Biochemist: How does an antibody grip a site where greasy side chains lie among charges of both signs? That is the problem posed by this bacterial DUF1858 domain-containing protein.

The target sequence is: MQKTESEREEPIHPSMTLLEVVSRYRGSEEVFRRFDEKAGVCLCCKALFDSLETIAVTYHLDLEELLQTLKKWISEKTLWEPDRSA

The starting antibody Fv is: VH: QVQLVQSGAEVKKPGSSVKVSCKASGGTFRSNLYSWVRQAPGQGLEWMGGIVPIVGFTNYAQKFQGRVTITADESTSTAYMELSSLRSEDTAVYYCARLSNREEVERLGPDGTRYIWGQGTTVTVSS VL: QSALTQPASVSASPGQSITISCTGTSSDIGRYDLVSWYQQHPGKAPKLLIFDVSKRASGVSHRFSGSKSGNTASLTISGLQAEDEADYYCASLNEDLELVFGTGTKVTVL

The two are predicted to dock like this:
């Protein structure tokens, strides 16, 4: 699917729910597990239907740090998993 | 369209177990919340537990903790609920219900719904 | 988890409007916009009327509408008809991802 220019450069939006992120980016639940200690809860247990913005407010996380960590993880995953086209 | 099709009615003896299946067709299986709900004759709707397969999350109502097991098989797009140590009070219609994530609701268009229910499975526990 | 509170019964004459309340807490009704409403006639399975607080399910009459304010959701049935005589249940997802049901309301058409 072809995206607009801005969507091409922003794979993660604050309005996405945790569930949407992990559904779209297989394995990205690993990032949320890194934030569990600071949040004081299992985010994948408690916040699946919360937006990333709501997660940051509710669990006292730095939203920009969360977004950048997710973006970095997604970028690194793409570099480590070569194109699977034939 | 997304459908949830449950296994057929069962007659069970006290002390045995029942395992009800809920096969999802259409849409994405693993990224939704699948809940199990029952309704005994003349009673209201009672939540039993749920599963989100993509992250391995499960939870159970305290009333059923220790007797209920909820699982999912992604290869067959099927959720399961097993209730053990059956008693006559467990006679009910058992429903699976899918709480769809926002992308799935949008993908379904005008017929999209947050909640999709199976047709129900009657379980009768009698000696 | 406590059930969401609904009035046990509501009655009105044909053509009138009724409103059924569904009161919970900030941990359920107040946590998400994921309230649903079901109609159940005797001997039949529950039928989804409203989801996501105010969206009508496919094929549901525009006489049914849903809303929410704070921790209370409401179902309004306008132009009451004999076929509306049924049990009505609300449900909401809570912060522990439990699907919490209301206590049920019997609607009687006089």
């Amino acid at each position: 699917m072809q995206k607009t220019e801005s969507e091409r450069e922003e794979p993660i939006h604050p309005s996405m729910t945790l569930l949407e992120v992990v559904s779209r980016y297989r394995g990205s639940e690993e990032v949320f597990r890194r934030f569990d200690e600071k949040a004081g809860v299992c985010l994948c247990c408690k916040a699946l239907f919360d937006s990333l913005e709501t997660i940051a407010v509710t669990y006292h996380l730095d939203l920009e740090e969360l977004l950048q960590t997710l973006k970095k993880w997604i970028s690194e995953k793409t570099l480590w998993e070569p194109d699977r086209s034939a | 369209q997304v459908q949830l099709v449950q296994s057929g009615a069962e007659v069970k003896k006290p002390g045995s177990s029942v395992k009800v299946s809920c096969k999802a067709s259409g849409g994405t299986f693993r990224s939704n919340l699948y809940s199990w709900v029952r309704q005994a004759p003349g009673q209201g709707l009672e939540w039993m537990g749920g599963i989100v397969p993509i992250v391995g999350f499960t939870n159970y109502a305290q009333k059923f903790q220790g007797r209920v097991t909820i699982t999912a098989d992604e290869s067959t797009s099927t959720a399961y609920m097993e209730l053990s140590s059956l008693r006559s009070e467990d006679t009910a219609v058992y429903y699976c219900a899918r709480l769809s994530n926002r992308e799935e609701v949008e993908r379904l268009g005008p017929d999209g719904t947050r909640y999709i229910w199976g047709q129900g499975t009657t379980v009768t526990v009698s000696s | 988890q406590s059930a969401l509170t609904q009035p046990a019964s509501v009655s009105a004459s044909p053509g009138q409007s009724i409103t059924i309340s569904c009161t919970g807490t900030s941990s359920d009704i107040g946590r998400y916009d994921l309230v649903s409403w079901y109609q159940q006639h005797p001997g039949k399975a529950p039928k989804l009327l409203i989801f996501d607080v105010s969206k009508r399910a496919s094929g549901v009459s525009h006489r049914f509408s849903g809303s929410k304010s704070g921790n209370t959701a409401s179902l309004t049935i306008s132009g009451l008809q004999a076929e509306d005589e049924a049990d009505y249940y609300c449900a909401s997802l809570n912060e522990d991802l439990e699907l919490v049901f209301g206590t049920g309301t019997k609607v009687t058409v006089l």

Structural biologist: It has to cover the nonpolar surface without stranding a charge away from water. Every structure and every shift in binding here comes from computation, with no measurement to confirm it. Numbering runs sequentially along each chain, and residues not labelled heavy or light are the target's.

Biochemist: Heavy Phe57, in CDR-H2, rests against Cys45 and Leu48. What does mutating it to Met do?

Structural biologist: It is predicted to be harmless, with no advantage, so the parent, our best design so far, stays. Met only grazes Cys44, Cys45 and Leu48, which suggests that a flexible nonpolar chain can stand in for the ring.

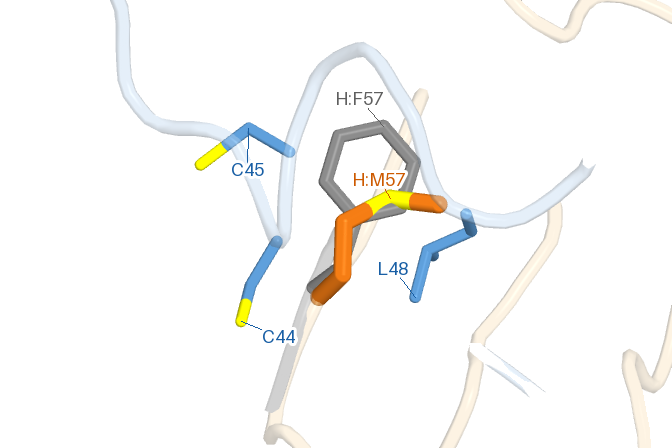
Heavy Phe57 to Met beside Cys44, Cys45 and Leu48, with the old side chain gray, the new one orange and target residues blue. In every panel, a dashed line is a polar contact in that particular model; some don't hold up in repeat predictions, and the text doesn't count them.

Biochemist: Light Asp96, in CDR-L3, forms a salt bridge with Lys46. What about Asp96 to Thr?

Structural biologist: That brings a large predicted loss. Thr cannot supply the negative charge, but the complex cannot be placed reliably, so the cause is uncertain.

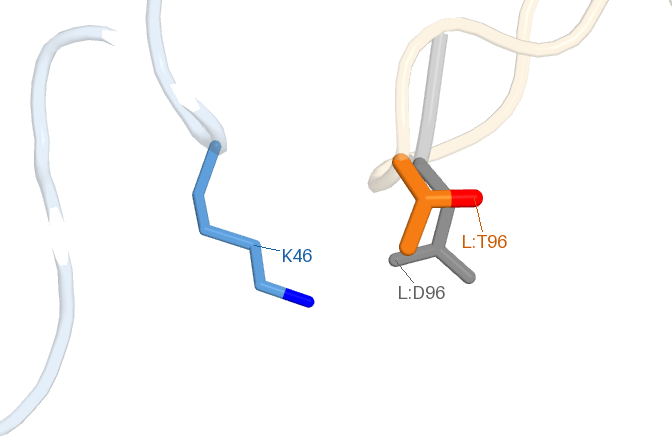
Light Asp96 to Thr, with target Lys46.

Biochemist: Heavy Ser31, in CDR-H1, brushes Leu19 and Ser23. Suppose it becomes Asn?

Structural biologist: Predicted affinity falls sharply. No dependable binding arrangement emerges, so crowding by the larger amide is only a guess.

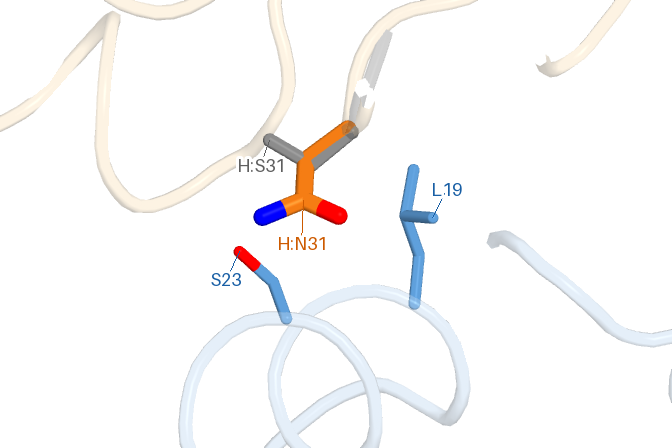
Heavy Ser31 to Asn, laid onto the parent's pose, near Leu19 and Ser23.

Biochemist: Take heavy Phe57 to Tyr together with light Leu97 to Ser. The ring meets Cys45 and Leu48, and the CDR-L3 leucine meets Leu48 and Phe49.

Structural biologist: The pair is predicted to be harmful. Tyr keeps only Cys45, and Ser merely skims Cys45, Leu48 and Phe49, although light Tyr32 picks up Asp50. The nonpolar patch probably loses cover, but neither mutation can be blamed separately.

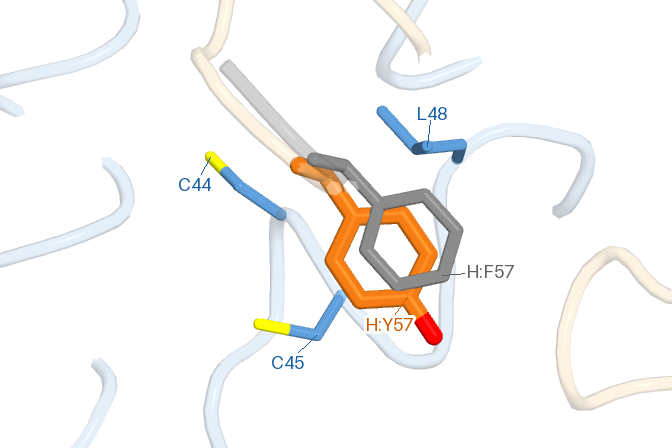
Heavy Phe57 to Tyr, with Cys44, Cys45 and Leu48.

Biochemist: And heavy Phe57 to Ile alone, at that Cys45 and Leu48 contact?

Structural biologist: The predicted loss is large. Ile hardly reaches Cys44 and Cys45, and misses Leu48. Since Met is tolerated, shape seems to matter: a short, branched chain may lack the reach.

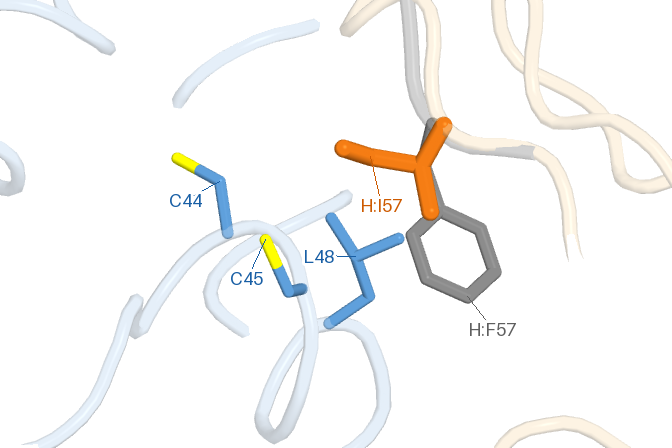
Heavy Phe57 to Ile, with Cys44, Cys45 and Leu48.

Biochemist: What about heavy Ser31 to Lys with light Tyr32 to Arg? The serine lies near Leu19 and Ser23, and the CDR-L1 tyrosine leans on Phe49.

Structural biologist: Predicted affinity drops steeply. The antibody docks differently, with heavy Lys31 against Thr78 and light Arg32 paired with Glu76. Two long cations may suit the original site poorly, though their effects are entangled.

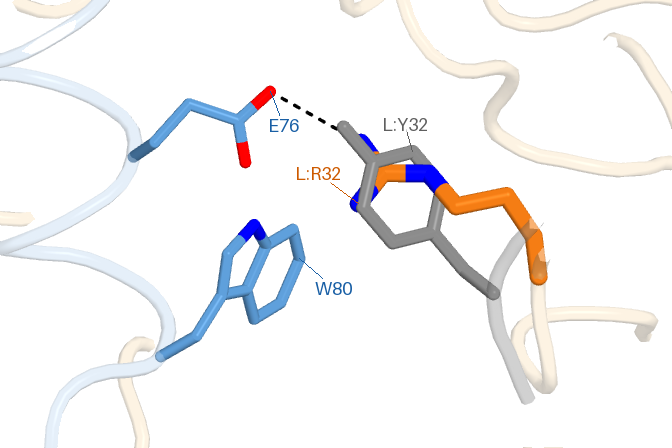
Light Tyr32 to Arg, with the old binder laid onto the new pose, near Glu76 and Trp80.

Biochemist: Light Leu93, in CDR-L3, also contacts Phe49. How does Leu93 to Val fare?

Structural biologist: It gives a predicted loss. Val still touches Phe49, and light Tyr32 adds Asp50, so the contacts alone don't explain it. Perhaps the shorter chain fits the ring less snugly.

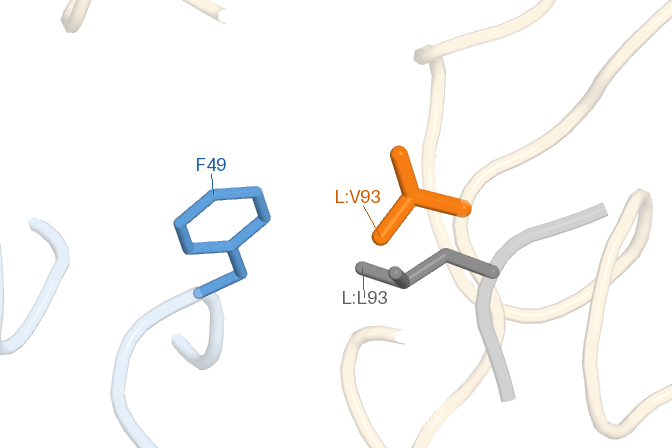
Light Leu93 to Val, with target Phe49.

Biochemist: Heavy Arg30, in CDR-H1, sits close to Arg26. What if it becomes Tyr while heavy Phe57, on Cys45 and Leu48, becomes Met?

Structural biologist: That is a predicted gain, and this variant becomes the parent. Heavy Met57 touches Cys45. Heavy Tyr30 and Ile54 both settle against Arg26, and heavy Glu74, in the framework, forms a salt bridge with it. Met alone is neutral, which points toward relief of the repulsion between arginines, although Tyr is never tested by itself.

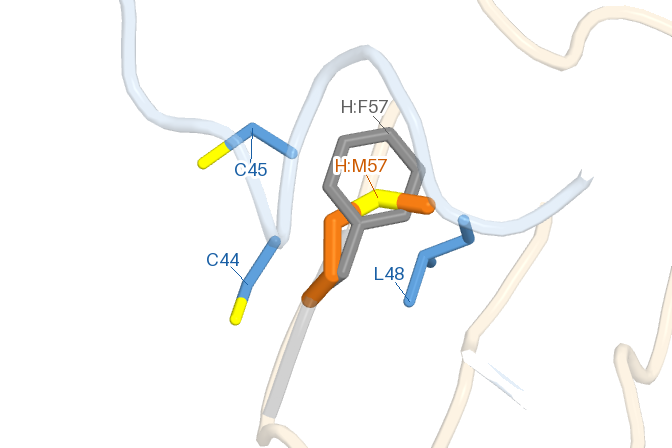
Heavy Phe57 to Met in the double variant, with Cys44, Cys45 and Leu48.

Biochemist: In this parent, light Leu97 contacts Leu48. What does Leu97 to Ile do?

Structural biologist: Predicted affinity rises, and Ile is carried forward. It reaches both Leu48 and Phe49, so moving the branch point apparently fits the same nonpolar bulk better to this patch.

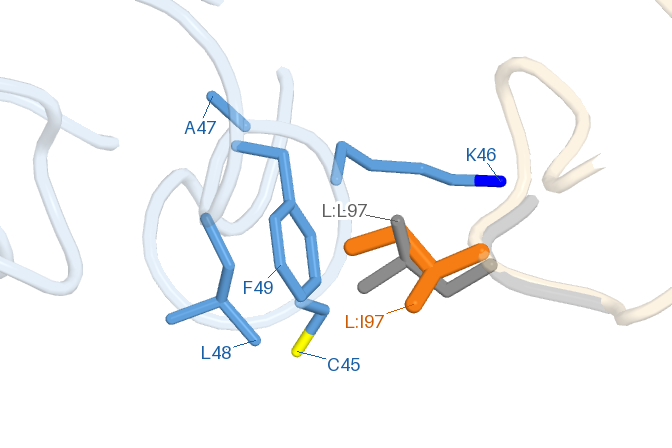
Light Leu97 to Ile, beside the target stretch from Cys45 to Phe49.

Biochemist: Light Arg31, in CDR-L1, pairs with Asp50, and light Glu95, in CDR-L3, grazes Lys46. What about Arg31 to Gly plus Glu95 to Thr?

Structural biologist: Predicted affinity holds about level, and the parent stays. Gly has no lasting contact, Thr still grazes Lys46, and the bridge from light Asp96 to Lys46 disappears. These ion pairs may contribute little, or the mutations may offset each other. Either way, a missing bridge may not fully explain the result for light Asp96 to Thr.

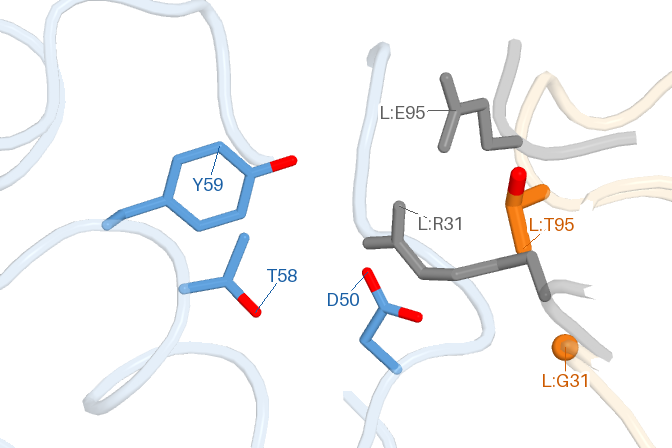
Light Arg31 to Gly and Glu95 to Thr, with Asp50, Thr58 and Tyr59.

Biochemist: Heavy Arg102, in CDR-H3, lies along Glu20, forms a salt bridge with it and hydrogen-bonds to the Ser15 backbone. Light Leu34, in CDR-L1, just reaches Phe49. Suppose Arg102 becomes Glu and Leu34 becomes Phe?

Structural biologist: Together they are predicted to be neutral, and neither is kept. Heavy Glu102 stays against Glu20 without either bond, light Phe34 presses on Phe49, and heavy Ser31 hydrogen-bonds to Ser23. Better packing could be masking a charge penalty.

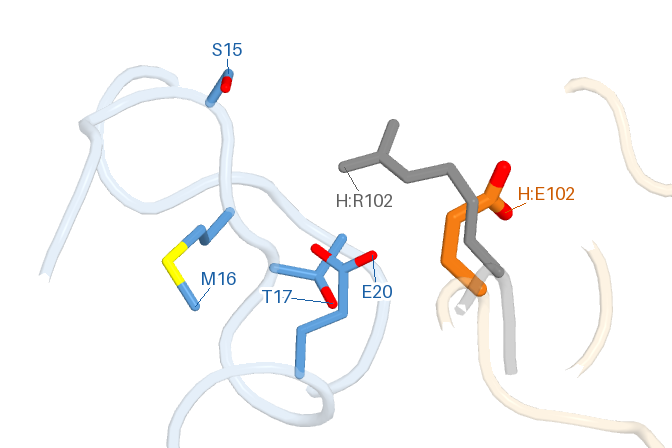
Heavy Arg102 to Glu, with Ser15, Met16, Thr17 and Glu20.

Biochemist: Heavy Val55, in CDR-H2, nestles against Cys44 and Leu48. And Val55 to Leu?

Structural biologist: That mutation is predicted to be harmful. Leu contacts Val22 and Glu29 instead, probably because the longer chain cannot fit where Val does.

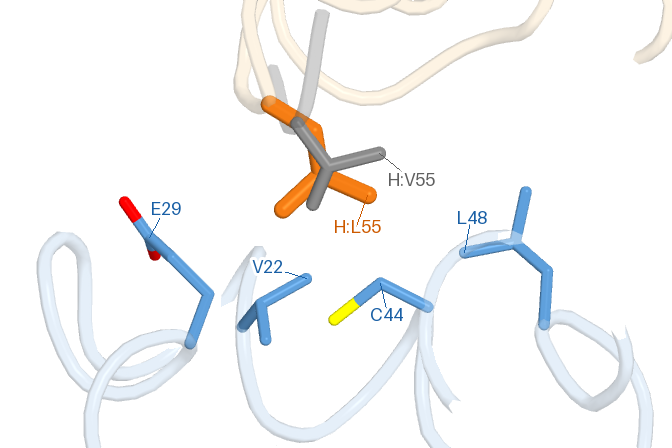
Heavy Val55 to Leu, with Val22, Glu29, Cys44 and Leu48.

Biochemist: Its neighbour, heavy Ile54, touches Val22 and Arg26. What happens with Ile54 to Phe?

Structural biologist: There is a large predicted loss. The ring reaches Leu19, Val22, Glu29, Cys44 and Leu48, and heavy Ser31 and Asn101 hydrogen-bond to Ser23. But the ring leaves Arg26, and heavy Val55 loses Leu48. The extra bulk seems to disrupt the loop's fit despite making more contacts.

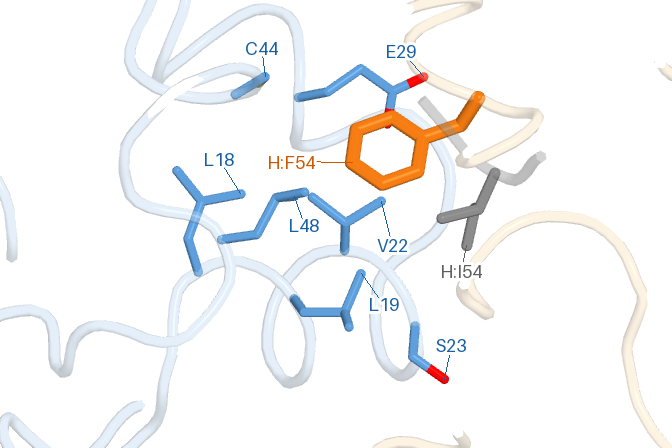
Heavy Ile54 to Phe, with target residues including Leu19, Val22, Glu29, Cys44 and Leu48.

Biochemist: Light Glu95 has only that glancing contact with Lys46. How about Glu95 to Asn?

Structural biologist: It is predicted to be helpful, and it joins the parent. Asn only brushes Cys45 and Lys46, so the contacts offer little explanation. A shorter, neutral side chain might suit the loop beside acidic light Asp96.

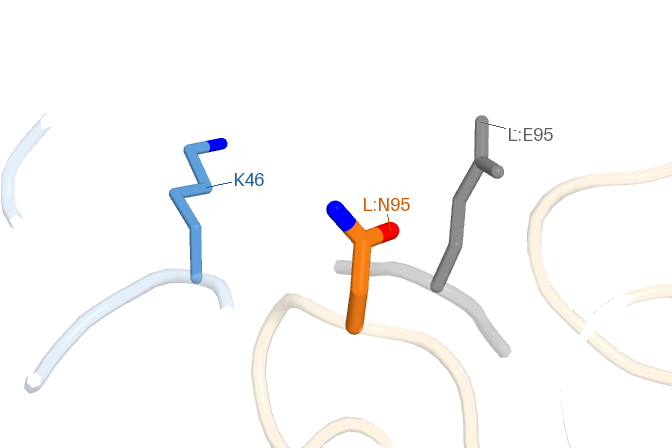
Light Glu95 to Asn, with target Lys46.

Biochemist: Heavy Ile54 meets Val22 and Arg26, and light Leu93 meets Phe49. What if both become Arg?

Structural biologist: Predicted affinity falls a long way, with no trustworthy model of the complex. Placing charges against nonpolar surface is a plausible cause, but I cannot apportion it.

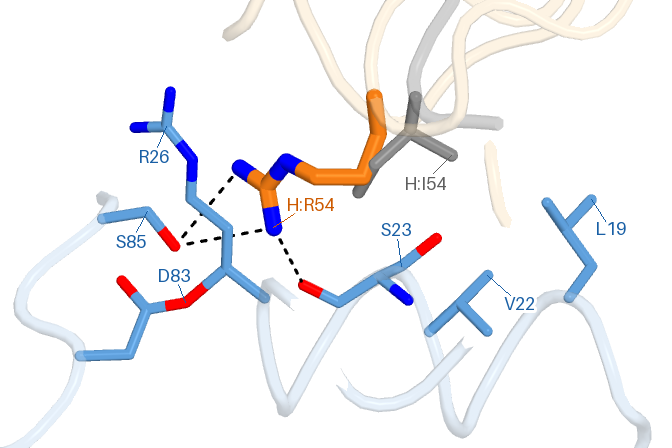
Heavy Ile54 to Arg, with target residues including Leu19, Val22, Ser23 and Arg26.

Biochemist: In the current parent, heavy Arg102 lies against Glu20 and forms a salt bridge with it. What does Arg102 to Lys do?

Structural biologist: The prediction is essentially no change, so Arg stays. Lys touches Glu20 without the bridge, while heavy Tyr30 gains a hydrogen bond to Arg26. As with Glu here, the ion pair appears dispensable.

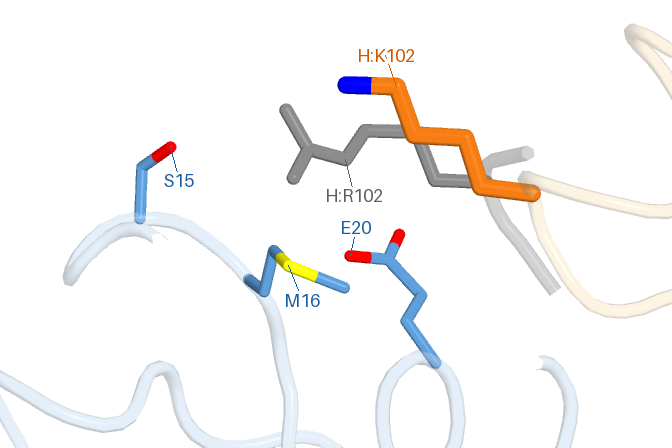
Heavy Arg102 to Lys, with Ser15, Met16 and Glu20.

Biochemist: Which design comes out best overall?

Structural biologist: The one carrying heavy Arg30 to Tyr, heavy Phe57 to Met, light Leu97 to Ile and light Glu95 to Asn. Its predicted gain over the start is large, and its interface is modelled confidently, although light Ile97 is not among the firm contacts in that model.

Its sequence is: VH: QVQLVQSGAEVKKPGSSVKVSCKASGGTFYSNLYSWVRQAPGQGLEWMGGIVPIVGMTNYAQKFQGRVTITADESTSTAYMELSSLRSEDTAVYYCARLSNREEVERLGPDGTRYIWGQGTTVTVSS VL: QSALTQPASVSASPGQSITISCTGTSSDIGRYDLVSWYQQHPGKAPKLLIFDVSKRASGVSHRFSGSKSGNTASLTISGLQAEDEADYYCASLNNDIELVFGTGTKVTVL

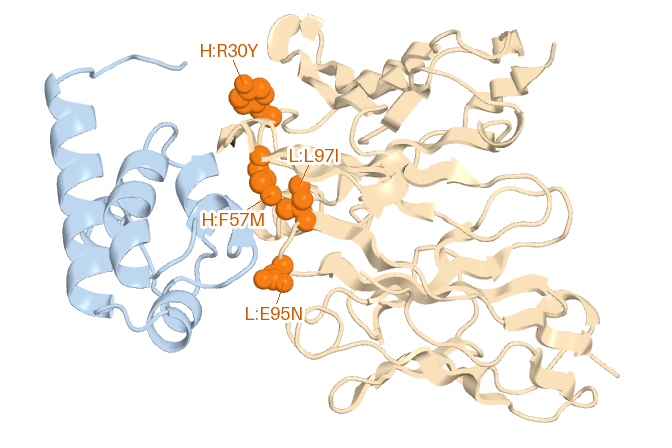
The final complex, with the target pale blue, the binder pale orange and side chains that differ from the start as orange spheres.

Biochemist: So what does this target want from a binder?

Structural biologist: The predictions favor closely fitted nonpolar side chains around Leu48 and Phe49. Heavy Leu33 and Leu99 and light Tyr32, Leu34 and Leu93 surround Phe49, while heavy Val52, Val55 and Met57 cover Leu48. Shape counts: Ile at heavy 54 and light 97, Val at heavy 55, Leu at light 93, and Met or Phe at heavy 57.

Around Arg26, they favor an uncharged aromatic at heavy 30, with heavy Glu74 as the counter-charge. They also favor small Ser at heavy 31, Asn at light 95 and Asp at light 96, whereas the salt bridges to Glu20 and Asp50 look negotiable. They argue against extra bulk at heavy 54 and 55, shorter branched chains at heavy 57 or light 93 and, from paired mutations only, polar or charged replacements facing the nonpolar patch.